Client: The target is immunity protein 8 of a Nocardia polymorphic toxin system: MDSSADFGARMVRYTLFVMVPPTDDDSDGFDSFQFVVTGPLLPRAGESLEFDGPGGFSLSLLVIEVTHWFFDAADESGQPFRLVVEAQPVPTGLADAQKLLDPTALEHWIGQHPTLALAA

The starting minibinder is: MSKELKKKLKEVKKLIKKYEKEVKKKPSEVLKEIKKLVKEAKKVLKEAEEEKEEYGDEMARDVQIAKHYFYEAAGILQIAKIEISR

Where do they meet?

Consultant: Mostly along the binder's third helix. It crosses target strands bearing F17, Q34, E65, W69, R82 and E86, and reaches target helix residues P103 and E107. The binder's second helix meets a target loop at D28 and F30. All structures and binding effects here are model predictions, not experimental findings.

Client: The first trial changes the binder's I to L at position 82, in the third helix. Is binding up, down or flat?

Consultant: Predicted flat, so I82 stays. Both side chains touch target P103 and L118, and leucine's added contact with E107 brings no evident benefit.

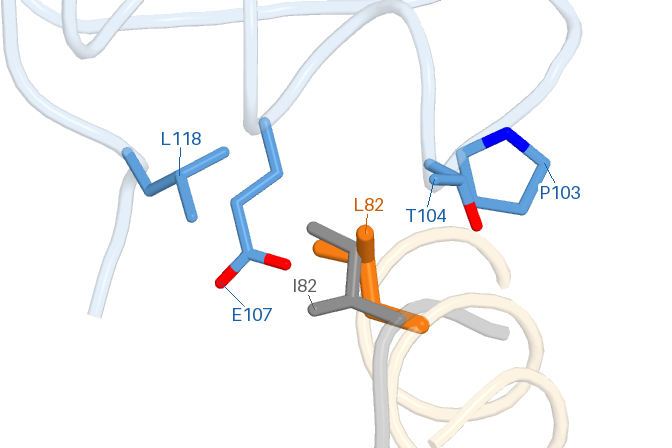
I to L at position 82 near target P103, E107 and L118, with the old side chain gray, the new orange and target residues blue. These views use one predicted model apiece and draw its polar contacts as dashes; the text follows the consensus of the predictions, so the two can differ.

Client: What is expected from Q to E at position 78, on that helix?

Consultant: Probably greatly diminished binding. Either residue hydrogen-bonds to target Q34's backbone and touches L106, but binder Y71 loses its backbone bond to Q34, and I82 leaves target L118. A charge may be costly in this partly hydrophobic spot.

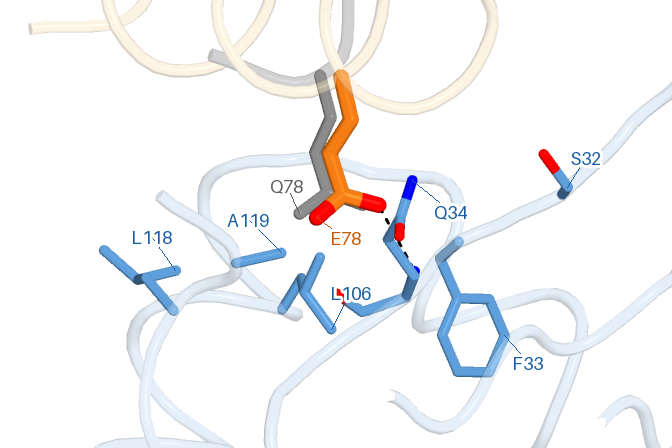
Q to E at position 78, with target Q34, L106 and L118.

Client: How would you classify K to F at position 13, Q to M at 64, A to I at 74 and R to E at 86, together?

Consultant: Strongly affinity-reducing in the prediction, with no reliable bound arrangement. Binder K13 has no steady contact and Q64 only grazes the target. Isoleucine could crowd target F17, where A74 rests, and glutamate could repel target E107, R86's salt-bridge partner. No single mutation can be blamed.

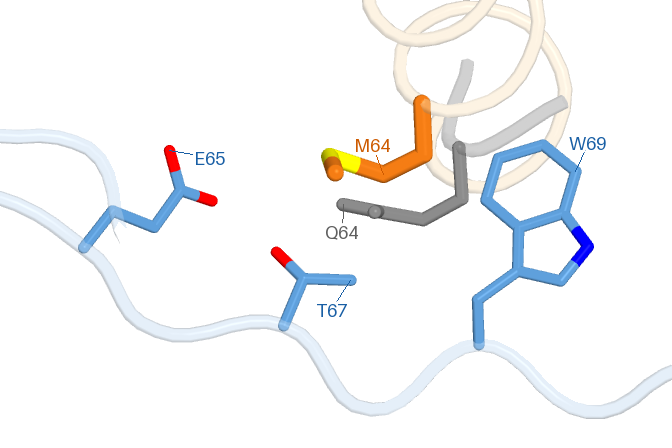
Q to M at position 64, with target E65, T67 and W69.

Client: Which way does K to Q at position 42, in the second helix, move binding?

Consultant: It is predicted to stay flat. Glutamine keeps the contact with target F30 but drops lysine's hydrogen bond to D28's backbone, suggesting that bond matters little.

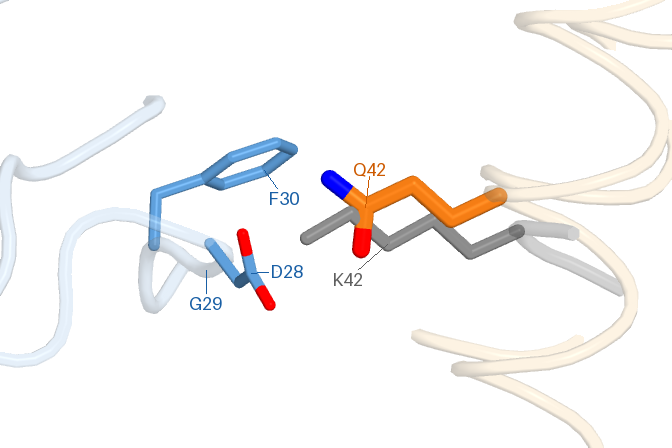
K to Q at position 42, with target D28 and F30.

Client: What should I expect of R to F at position 61, in the third helix?

Consultant: Probably unchanged binding. The ring settles against target W69, which arginine only brushes, and binder K35 pairs with target D28. However, binder K42 and F70 leave target F30, perhaps cancelling the gains. The starting design remains the best design so far.

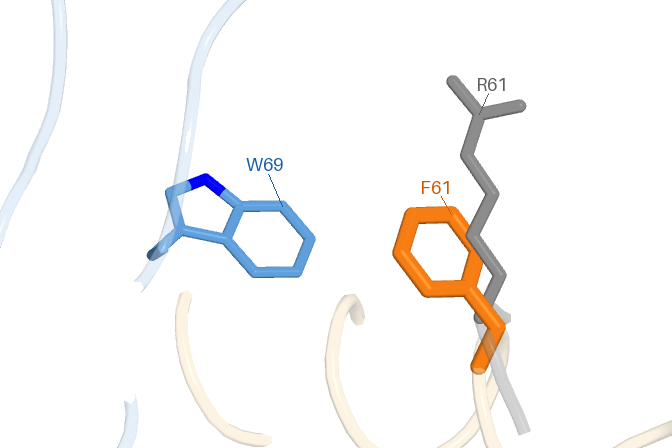
R to F at position 61, with target W69.

Client: How do you class K to R at position 81, late in that helix?

Consultant: Affinity-enhancing, as modelled. Arginine keeps lysine's contact with target P103, adds F30 and hydrogen-bonds to L101's backbone, plausibly thanks to its longer reach and broad tip. Binder K35 and L77 replace K42 and F70 against F30, while K42 pairs with target D31. R81 is carried forward.

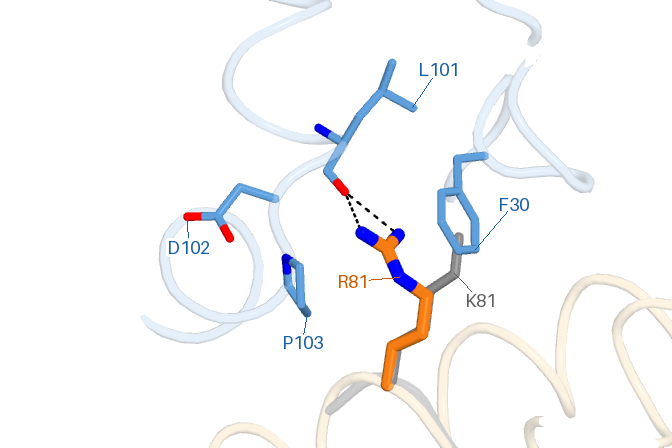
K to R at position 81, with target F30, L101 and P103.

Client: On that design, does K to F at position 42 send binding up, down or neither?

Consultant: Up, by prediction. Phenylalanine trades the salt bridge with target D31 for contact with F30, likely a favorable meeting of rings. Binder R81 takes over D31, and F70 returns to F30 as K35, L77 and R81 leave it. Binder H68 also gains a hydrogen bond to target R82. With F42 and R81, this is the best design so far.

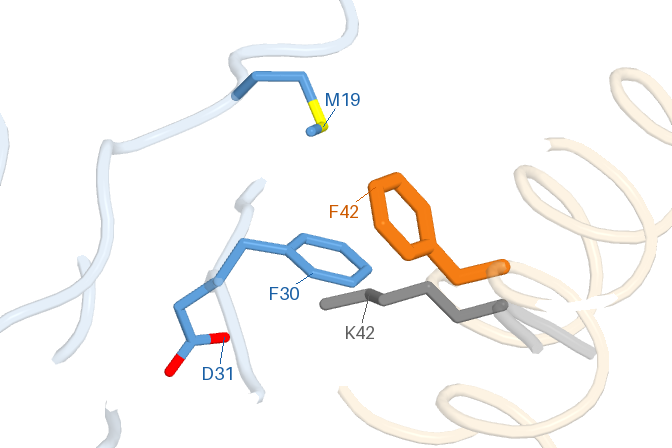
K to F at position 42, with target M19, F30 and D31.

Client: What is the likely result of H to Y at position 68, in the third helix?

Consultant: Probably no change in binding, so H68 stays. Both rings lie against target W69, F71 and R82. The hydrogen bond to R82 goes, while binder Q64 gains a backbone bond to W69, possibly an even trade.

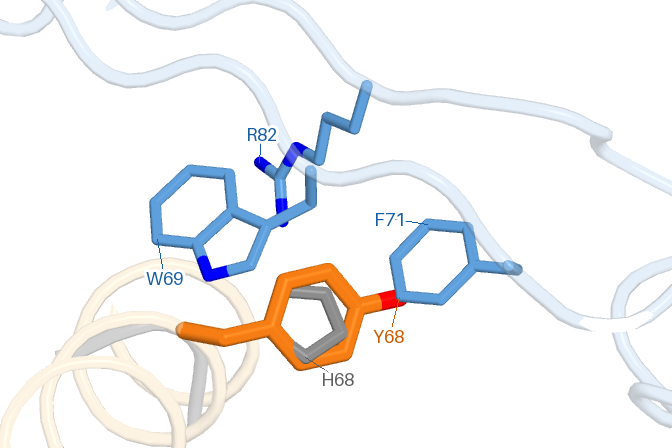
H to Y at position 68, with target W69, F71 and R82.

Client: Classify this third-helix set: Q to M at position 64, K to E at 67, F to N at 70 and A to M at 74.

Consultant: Predicted to be strongly affinity-reducing, with no trustworthy placement of the binder. Binder K67's salt bridge with target E65 could turn into repulsion, asparagine lacks F70's ring for covering target F17, M19 and F30, and methionine may be too bulky at 74. Their separate effects are unknown.

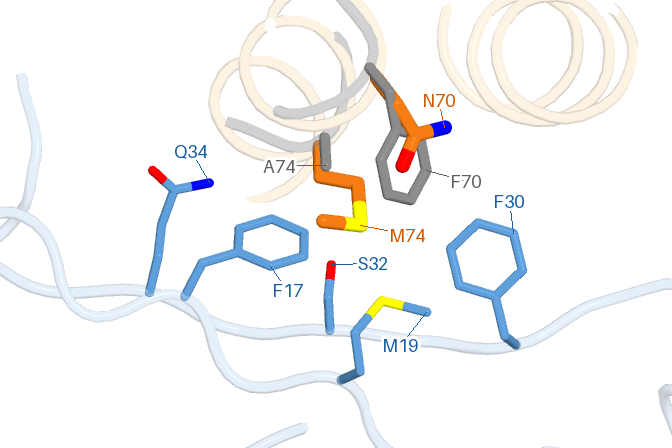
A to M at position 74 and F to N at 70, laid onto the earlier design's pose, with target F17, M19 and F30.

Client: Up, down or flat for F to I at position 42?

Consultant: Down, in the model. Isoleucine hardly reaches target F30. Binder I65 gains contact with target W69, but Y71 loses it, and H68 no longer rests against target R82. Hydrophobicity alone seems insufficient at 42 without the ring's shape and reach.

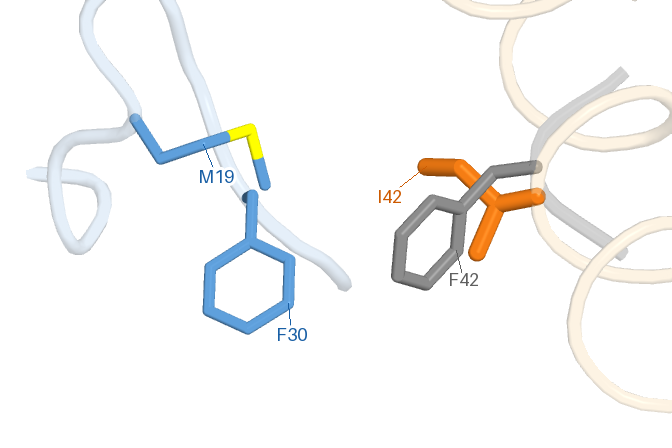
F to I at position 42, with target M19 and F30.

Client: And the expected outcome of F to V at position 70?

Consultant: Probably diminished binding. Phenylalanine spans target F17, M19 and F30, whereas valine touches only F30, presumably leaving that hydrophobic patch underfilled. Binder H68 also loses its hydrogen bond to target R82.

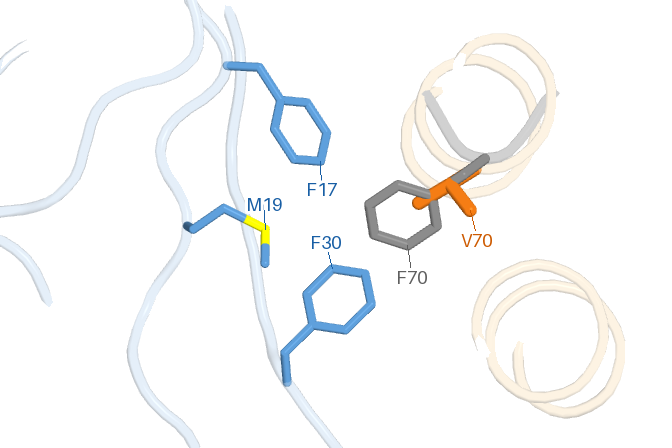
F to V at position 70, with target F17, M19 and F30.

Client: Which class fits G to D at position 75, midway along the third helix?

Consultant: Affinity-reducing, as computed. Aspartate hydrogen-bonds to target Q34, which glycine only skims, and binder Q64 gains a backbone bond to W69. Yet binder E72 loses its salt bridge with target R82, so accommodating the new side chain may cost more than it earns.

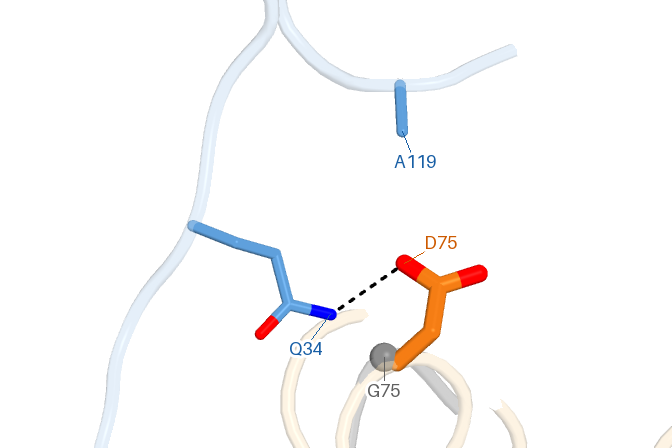
G to D at position 75, with target Q34 and A119.

Client: Does E to K at position 11, in the first helix, shift binding?

Consultant: The prediction is flat. Neither residue holds a contact with the target, which probably explains why reversing the charge does so little.

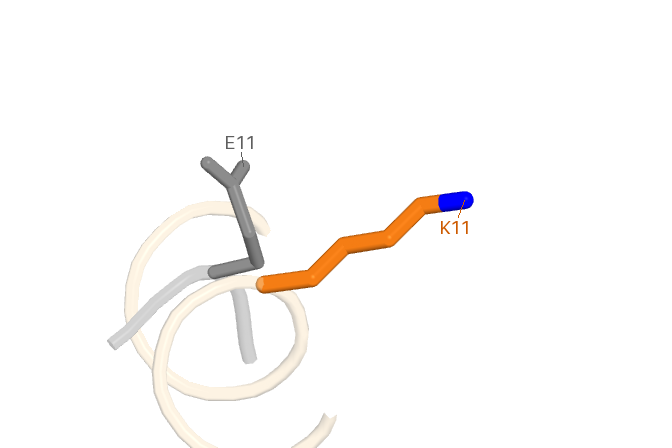
E to K at position 11, with no target residue close enough to draw.

Client: What do you expect from F to M at position 42, Q to E at 64, Y to K at 71 and I to L at 79?

Consultant: Probably much weaker binding. Binder M42 lets go of target F30, and E64 sits near the like-charged target E65. Binder K71 forms a salt bridge with target E86 but lacks tyrosine's contacts with W69 and V84, while position 79 still only grazes the target. Binder H68 and S85 lose contacts too. Removing two rings is a plausible cause, though neither is isolated here.

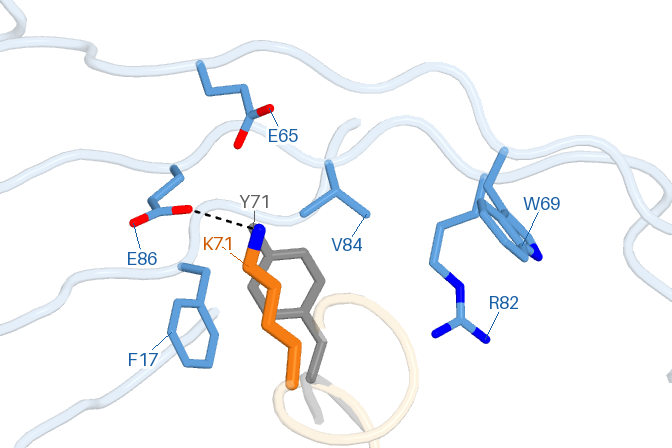
Y to K at position 71, with target F17, W69, V84 and E86.

Client: How would you class S to A at position 85, ending the third helix?

Consultant: Neutral for predicted affinity. Both touch target P103, so the hydroxyl appears dispensable. The best design so far still carries just F42 and R81 as mutations.

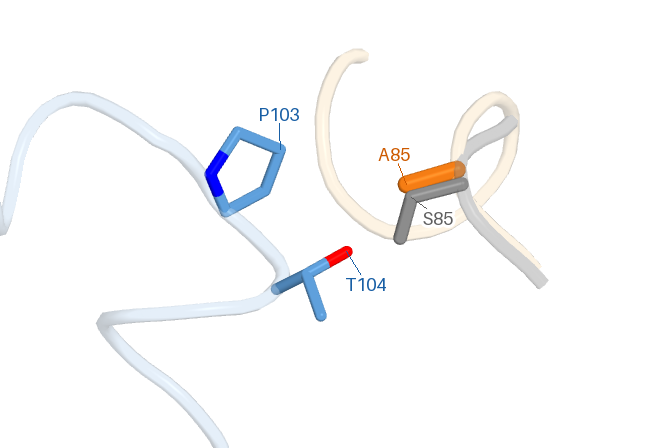
S to A at position 85, with target P103 and T104.

Client: Up, down or flat for F to Y at position 42, E to R at 49, Q to E at 64 and H to Y at 68?

Consultant: Predicted up, and all four are kept. Binder Y42 adds target M19 to its F30 contact. In the second helix, R49 forms a salt bridge with target E65, where E49 has no steady partner. Binder E64 bonds to target W69 through its backbone, despite lying near E65's negative charge, and K67 gains a hydrogen bond to target T67. Y68 keeps histidine's packing and changes little on its own. No one mutation can take the credit.

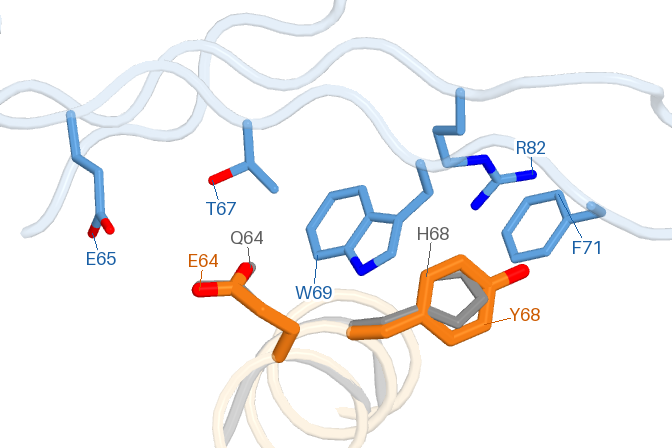
H to Y at position 68 and Q to E at 64, with target E65, W69, F71 and R82.

Client: Which design is best overall?

Consultant: That last one, with Y42, R49, E64, Y68 and R81. It has a confidently modelled interface and is predicted to bind far better than the start: MSKELKKKLKEVKKLIKKYEKEVKKKPSEVLKEIKKLVKEAYKVLKEAREEKEEYGDEMARDVEIAKYYFYEAAGILQIARIEISR

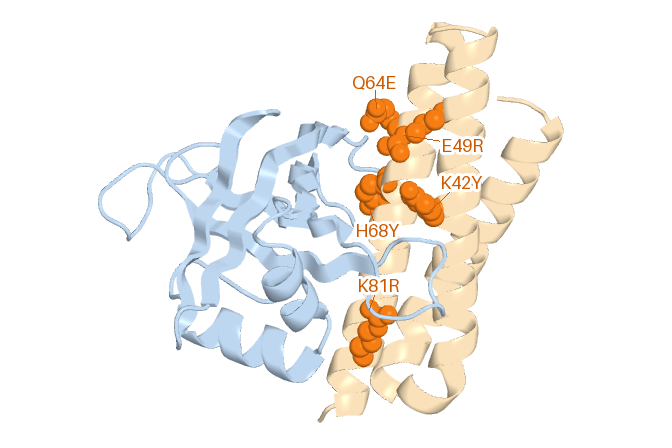
The final complex, target pale blue and binder pale orange, with side chains that differ from the start as orange spheres.

Client: So what does this target want from a binder?

Consultant: The predictions favor aromatic rings at binder positions 42 and 70, covering the target's patch of F17, M19 and F30. They favor arginine at 81, by target D31 and P103, and neutral glutamine at 78, by Q34. Either histidine or tyrosine serves at 68.

With less direct evidence, they favor keeping Y71 over the target's strands, a small residue at 74, and complementary charges: binder R49 and K67 with target E65, E72 with target R82, and R86 with target E107.

They argue against isoleucine at 42, valine at 70, and acidic residues at 75 or 78. Positions 11, 61, 82 and 85 tolerate the mutations tried, and an added contact need not improve predicted binding when others are lost.